Changing a minibinder's side chains against a peptidase M41 domain protein

A tryptophan, with its broad, flat ring, is the landmark of this site on a peptidase M41 domain-containing protein from Planctomycetales. It sits in a helix, with other helical residues and a loop completing the surface. The binder is a helical minibinder of 89 residues.

Target sequence: MDDDIQLTAYHEAGHAVMAWYLGGVVERLTISPDTDDGPSRFGDTRVVWRTSQWSERELAVREIKVSLAGPVVEMVYSGDQYEPQFLAEWQHDWAMAVERASTFLPTGNAKVTYLQTMIAELIKFIERDDTWAAVAALADELEAHESLGAEEVSEILRAWPIG

Starting binder: HKKSGREVPLQLIFLQLQINFLAEDIRAAGEAGEPDEEFEELRERLESIEAQVDAIDSPQFQGHIDSLREQLAEVRAELERERERARRQ

Structure prediction before any mutation:
């Protein structure tokens, strides 16, 4: 099995599990090269929020957590064997998180402090046995099928509940 | 599942963010014509980041550490240029 593809599947599963947990709909999840979202390794998680349920700030916070969940899953998956190129591959997710934090935090110091807190909380959440089981199950299915739609994602995640 | 050894990558990510925000603040201070005291505060932030980068001992991530040092040298040069710009206002 290609370790780059497996790592990408875990990364995208992180986005999807977090979005699902926070009340979003994961409309599509893919690791196919046909998805043009960046360099030679491609993944995409498409999330839809019912904006009438959440304030702008509540959505921003949710989107920050979803964006950071990809990198956090990679950190947990890779442990101390993480490759040095890892930081470059996260650029999009970090940029999205910073952009969303900027909508309600005025200074760089506030944004850094907030994102550090979010990362610490996400690490604890993702390391829970139930959360990790859901991530692993979704990543395995994504790796096997390269693309999952909303019904497939919800069927998998209902079978692996996070309490 | 694995959870050890990720402290250094997190440090590098947050140091990169701090460098980026410091550079923005330096440029804004220059454009606004801020007093020398503001630039001394910006220098103190720069030196704090430099100290944190210098404290990281990781052969695995040495290339990233060196990149941050190079960026910090560029930010230091920019601090002097923007301080001069502010004095001319």
């Amino acid at each position: 099995m290609d370790d780059d593809i497996q790592l990408t599947a875990y990364h995208e599963a992180g986005h999807a599990v977090m979005a699902w947990y926070l009340g979003g709909v994961v409309e599509r999840l893919t690791i196919s090269p046909d998805t043009d979202d960046g360099p030679s390794r491609f993944g995409d998680t498409r999330v839809v929020w019912r904006t009438s349920q959440w304030s702008e700030r509540e959505l921003a916070v949710r989107e920050i957590k979803v964006s950071l969940a990809g990198p956090v899953v990679e950190m947990v998956y890779s442990g101390d064997q993480y490759e040095p190129q890892f930081l470059a591959e996260w650029q999009h997710d970090w940029a999205m998180a910073v952009e969303r934090a900027s909508t309600f935090l005025p200074t760089g110091n506030a944004k850094v402090t907030y994102l550090q807190t979010m990362i610490a909380e996400l690490i604890k959440f993702i390391e829970r046995d139930d959360t990790w089981a859901a991530v692993a199950a979704l990543a395995d299915e994504l790796e096997a099928h390269e693309s999952l739609g909303a019904e497939e994602v919800s069927e998998i995640l209902r079978a692996w509940p996070i309490g | 599942h694995k959870k050890s050894g990720r402290e250094v990558p997190l440090q590098l990510i947050f140091l990169q963010l701090q460098i980026n925000f410091l550079a923005e603040d330096i440029r804004a201070a220059g454009e606004a014509g801020e007093p020398d005291e503001e630039f001394e505060e910006l220098r103190e932030r720069l030196e704090s980041i430099e100290a944190q980068v210098d404290a990281i001992d990781s052969p695995q991530f040495q290339g990233h550490i060196d990149s941050l040092r190079e960026q910090l040298a560029e930010v230091r040069a920019e601090l002097e240029r923007e301080r001069e710009r502010a004095r001319r206002q």

All structures and effects on binding described here are computed, and none is measured.

At the start, the binder's first helix lays I13 and L17 against that tryptophan, the target's W94, with L10, F14 and F21 covering neighboring surface. Binder Q60 and F61, in a loop, and H64, in the third helix, meet the target from Y82 to L87. Every change is made in the binder, and each variant is built on and compared with the running best, initially the starting design.

The first variant combines G5N and Q60K, for a predicted gain. In the first helix, N5 rests against the target's D80, which glycine only grazed. K60 keeps the glutamine's hydrogen bond to the backbone of target Y82, adds one to the backbone of D80, and lies along E83 and P84. A long, positive side chain plausibly suits this acidic loop, though either change could be responsible. Both carry forward.

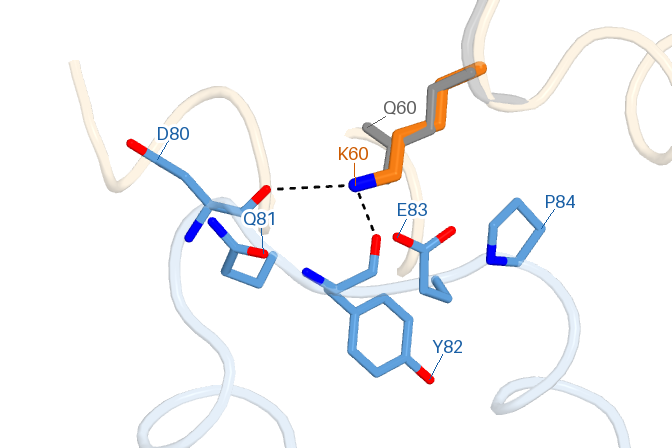
Q60K beside the target's D80 to P84, with the old side chain gray, the new one orange and target residues blue. Here and below, any dashes link polar atoms that lie close in one sampled model; only those that persist from model to model count as bonds in the text.

L17T, F21Y, K60E and H64Y together bring a large predicted loss. Binder T17 and Y21 form hydrogen bonds to the target's W94 and K111, respectively, but both leave V98. Y64 hydrogen-bonds to target Q91 and leaves P84, while E60 gives up the backbone bonds and puts negative charge near the acidic loop. The new polar contacts apparently cannot repay what is surrendered.

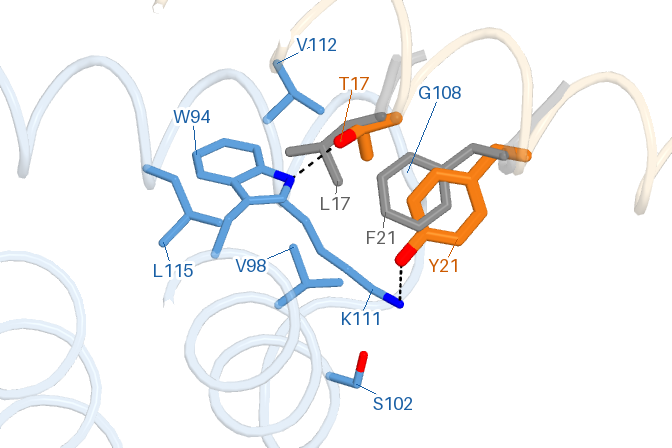
F21Y and L17T among target residues including W94, V98, K111 and V112.

Next come K2S, K3M, R6M and R45E, and the result is a predicted gain. Binder M3 reaches the target's Q116, where lysine had no lasting partner. M6 only brushes Q116, giving up the arginine's contacts with target M75 and I123 and its salt bridge to E127. Positions 2 and 45 stay off the interface. These contacts do not explain the improvement, but all four changes join the running best.

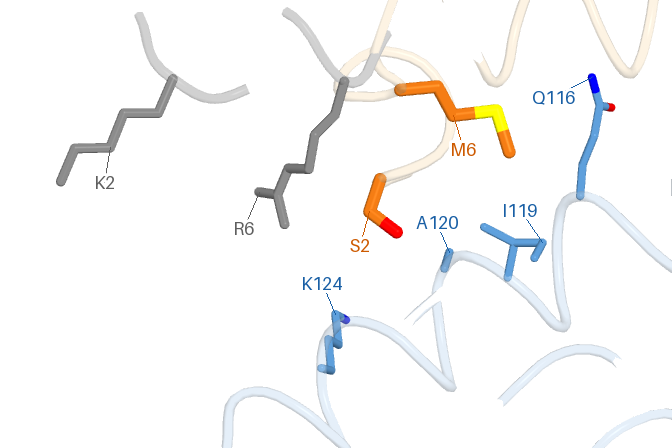
R6M and K2S with target Q116, I119, A120 and K124, the old binder overlaid on the new pose.

With L12V and H64Q, predicted binding is about unchanged. The binder's smaller V12 still meets target L87. Q64 loses the histidine's hydrogen bond to the backbone of target P84 and only skims P84 and L87, suggesting that this bond is dispensable. The pair is not kept here.

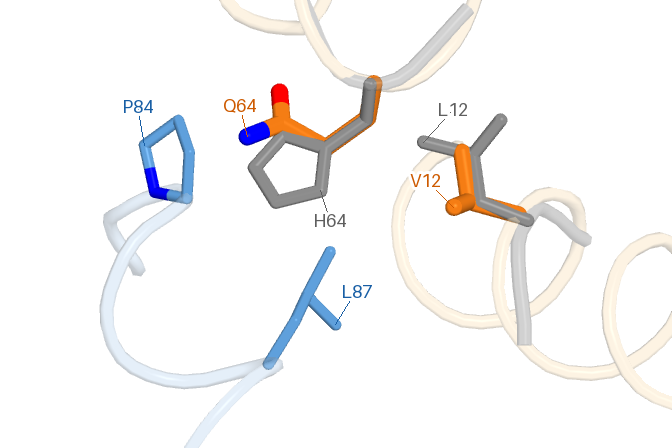
H64Q and L12V next to the target's P84 and L87.

The same pair, joined by Q11A and Q18S, yields a predicted gain. Binder position 11 has no regular partner before or after, and S18 largely withdraws from target V112. The binder's F14 now reaches V112, and M6 reaches target I123. Since the pair alone made little difference, the benefit probably involves Q11A, Q18S or both. Alanine favors helices, and a smaller residue 18 may let its neighbors settle closer. This variant becomes the running best.

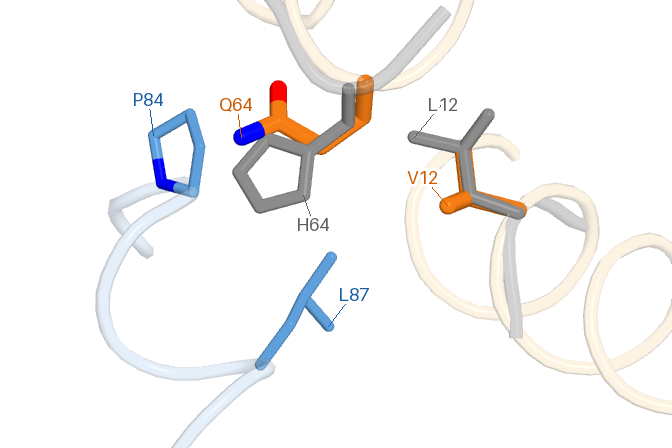
H64Q and L12V in this four-change variant, with target P84 and L87.

A variant carrying L10F, L17I, K60R and Q64S suffers a large predicted loss. Binder F10 extends the leucine's reach to target V72, W90 and W94, and R60 adds a hydrogen bond to the backbone of target Q81. However, I17 lets go of W94, binder F21 loses target V112, and S64 scarcely reaches L87. The bulky ring or the branched isoleucine may disturb how the helix sits: extra contacts need not mean a better fit.

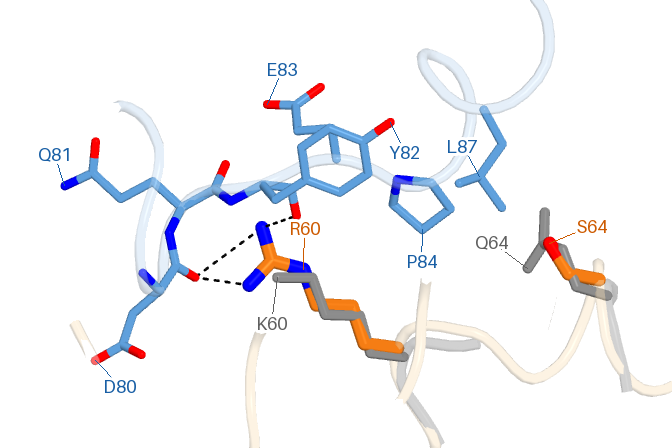
K60R and Q64S along the target's D80 to P84 and L87.

S2R, L10V, L17V and S18N also produce a large predicted loss. The complex cannot be modelled reliably, so the new contacts are unknown. In the running best, binder L10 touches target M75 and I119, and L17 touches W94 and V98. Valine is shorter and less comfortable in a helix, so it may weaken both footholds.

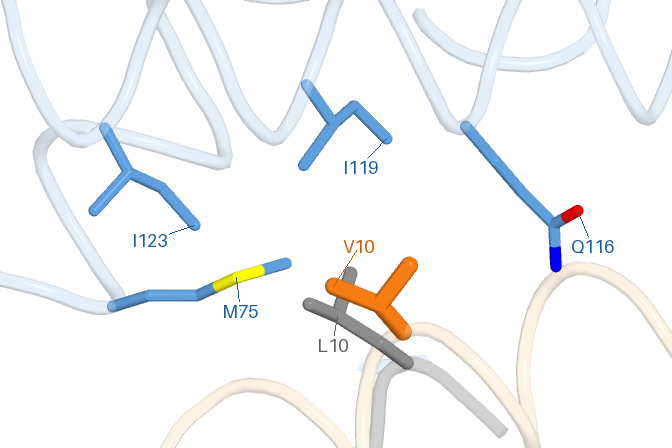
L10V with the target's M75, Q116, I119 and I123.

E34Q in a loop and D54A in the second helix leave the prediction essentially level. Neither binder position engages the target before or after, which may be why removing their charges matters little. Binder L17 slips off target W94 in this model, for no evident reason. The running best stands.

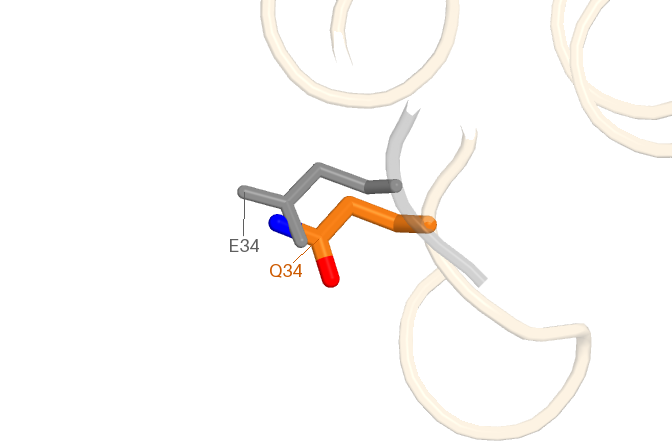
E34Q, with no target residue near enough to draw.

Combining F14T, F21V, K60N and Q64V gives a large predicted loss. The binder's F14 had spanned target W94, V112, L115, Q116 and I119; threonine retains only Q116, with a hydrogen bond. N60 detaches from the target loop, V64 remains marginal, and the binder shifts position. V21 keeps the phenylalanine's partners, so the contacts point more toward positions 14 and 60.

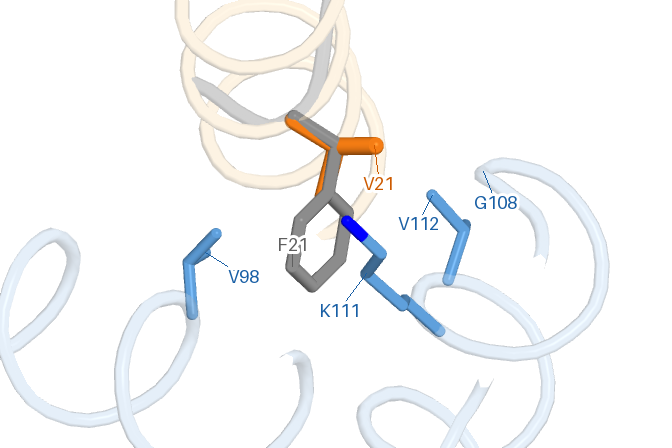
F21V with target V98, G108, K111 and V112, the old binder superimposed on the new pose.

For I26V and E37P, there is neither a clear predicted gain nor a loss. These positions, in the binder's first and second helices, lie clear of the target in both designs. Proline often disrupts a helix but may be tolerated here, near its beginning. Neither change is retained.

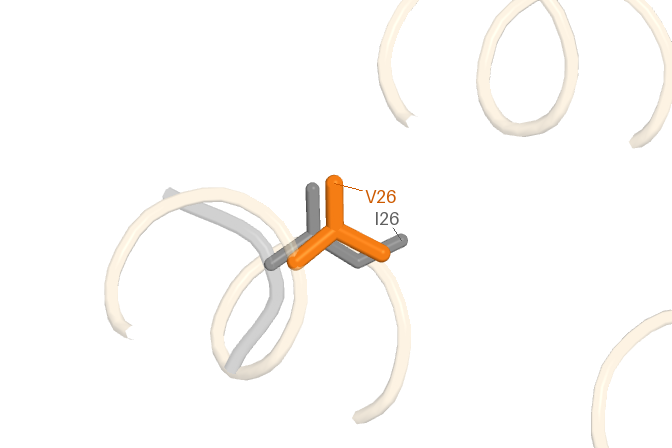
I26V, with no target residue within drawing range.

L10V, F14Y, S18D and F21L lead to a large predicted loss. No dependable arrangement of the two proteins emerges. The changes shorten binder residue 10, add a hydroxyl and a charge beside the target's hydrophobic surface around V112, and remove the ring at binder position 21. Any of these could contribute.

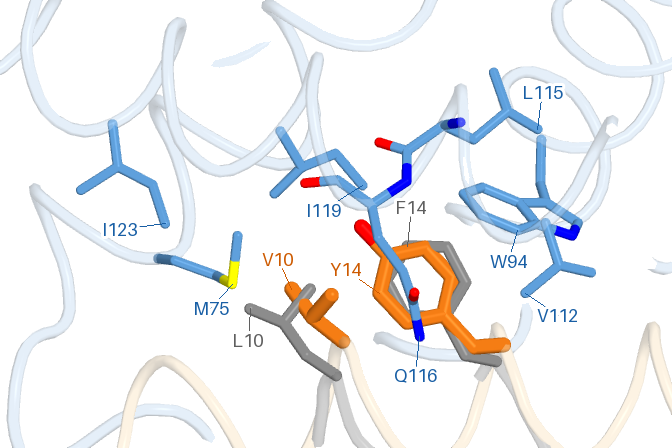
F14Y and L10V amid target residues including M75, W94, L115 and I119.

The set N5D, P9S, K60P and F61W results in a large predicted loss. Binder D5 sits against target D80, where like charges may repel, while S9 keeps the proline's contact with target Y82. P60 has no amine to offer and loses all of the lysine's loop contacts. W61 holds on to target L87 but trades P84 for Y82. A poorer hold on the target loop is a likely explanation.

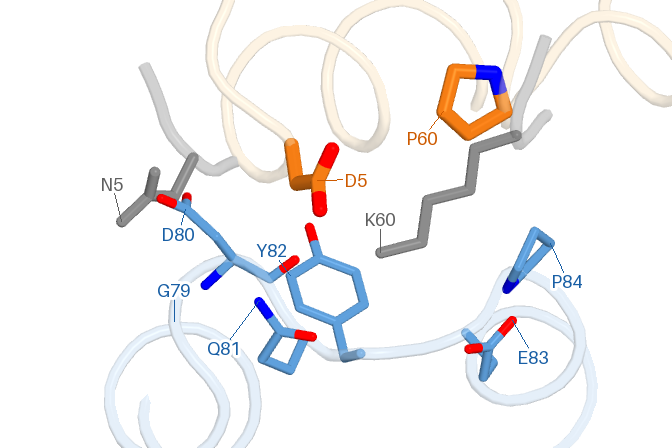
N5D and K60P by the target's G79 to P84.

Pairing M6D with K60W causes a predicted loss. In the running best, binder M6 nestles against target M75, V76 and I123; aspartate abandons this nonpolar patch and hovers near G79 and D80. W60 preserves the hydrogen bond to the target's Y82 backbone and the contacts with E83 and P84, but loses the bond to D80. Both changes also make the binder more negative near an acidic loop, which may add to the cost.

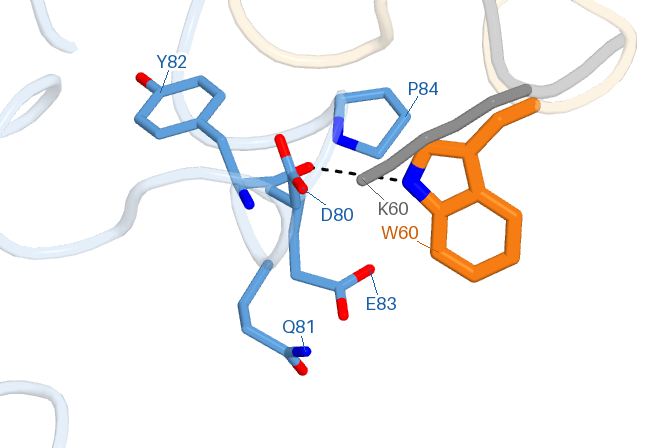
K60W alongside the target's D80, Q81, Y82, E83 and P84.

M6E, P9L, L10V and I13R add up to a large predicted loss. Binder E6 leaves the nonpolar patch for target Y82, and V10 loses I119 and hardly reaches M75. L9 spreads over target M75, Y82, L87 and W90. R13 stays by W94 but exchanges the isoleucine's snug fit against L87 and W90 for hydrogen bonds to Q91 and the L87 backbone. Charged groups probably serve poorly on these oily surfaces.

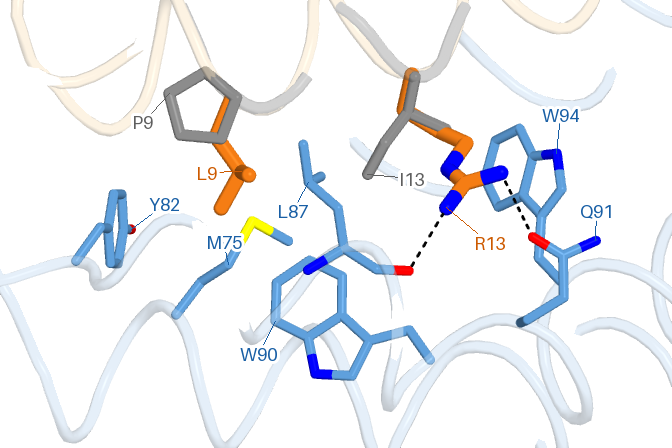
I13R and P9L with target M75, Y82, L87, W90, Q91 and W94.

L10R, S18T, F21L and K60M make a variant with a large predicted loss. Its placement on the target is too uncertain to interpret. Arginine brings charge to the binder position that faced target M75 and I119, and methionine cannot repeat the lysine's side-chain hydrogen bonds. These are plausible costs, inseparable from those at binder positions 18 and 21.

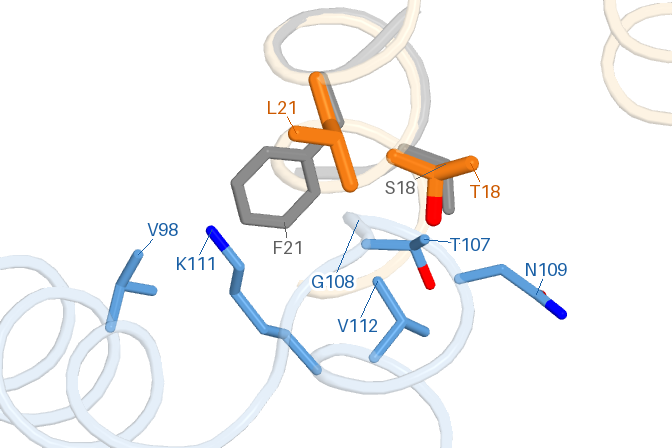
F21L and S18T with target residues including V98, G108, K111 and V112, the variant overlaid on the earlier design's pose.

With N5F, V12L, F14V and L17M, the outcome is a large predicted loss. Binder F5 touches target G79 and D80, and L12 only grazes L87. V14 keeps just target Q116, while M17 moves from W94 and V98 to L115. Both of these central binder residues thus leave the tryptophan, a likely source of the damage.

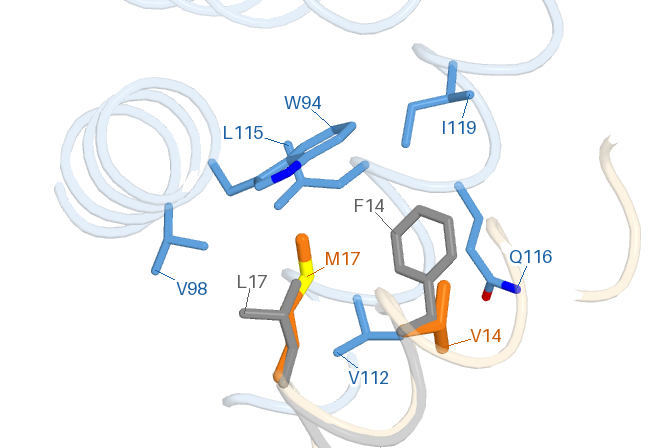
F14V and L17M near target W94, V98, V112, L115, Q116 and I119.

The best design overall is the fifth variant, carrying K2S, K3M, G5N, R6M, Q11A, L12V, Q18S, R45E, Q60K and H64Q. It shows a large predicted gain over the start, and its interface is modelled with confidence.

Final binder: HSMSNMEVPLAVIFLQLSINFLAEDIRAAGEAGEPDEEFEELREELESIEAQVDAIDSPKFQGQIDSLREQLAEVRAELERERERARRQ

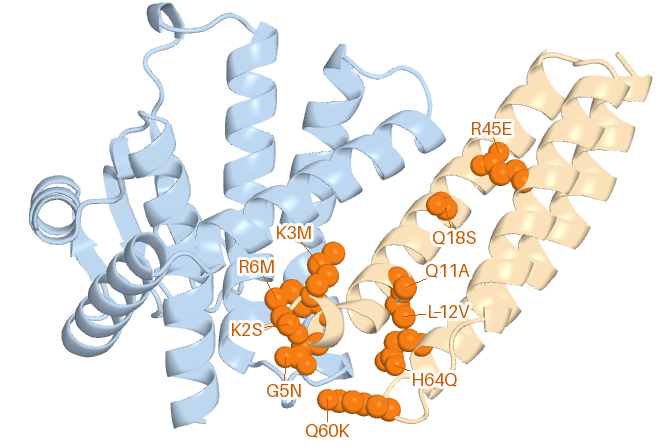
The final complex, with the target pale blue, the binder pale orange and side chains that differ from the start as orange spheres.

For this target, the predictions favor a hydrophobic stripe along the binder's first helix: methionine at 6 and leucine at 10 for the target's M75 patch, isoleucine at 13 and leucine at 17 for W94, and phenylalanines at 14 and 21 for the surface from W94 and V98 to I119. At binder position 60 they favor lysine, which hydrogen-bonds to the backbone of the target's acidic loop, with F61 covering target P84 and L87. Binder positions 12 and 64 tolerate valine and glutamine, and small residues at 11 and 18 accompany a predicted gain.

The predictions argue against shrinking the stripe's side chains, making them polar or charged, placing acids near the target's D80, or giving up the loop hydrogen bonds. Because the changes came in groups, these preferences are inferred from patterns across variants, and no single position's contribution is isolated.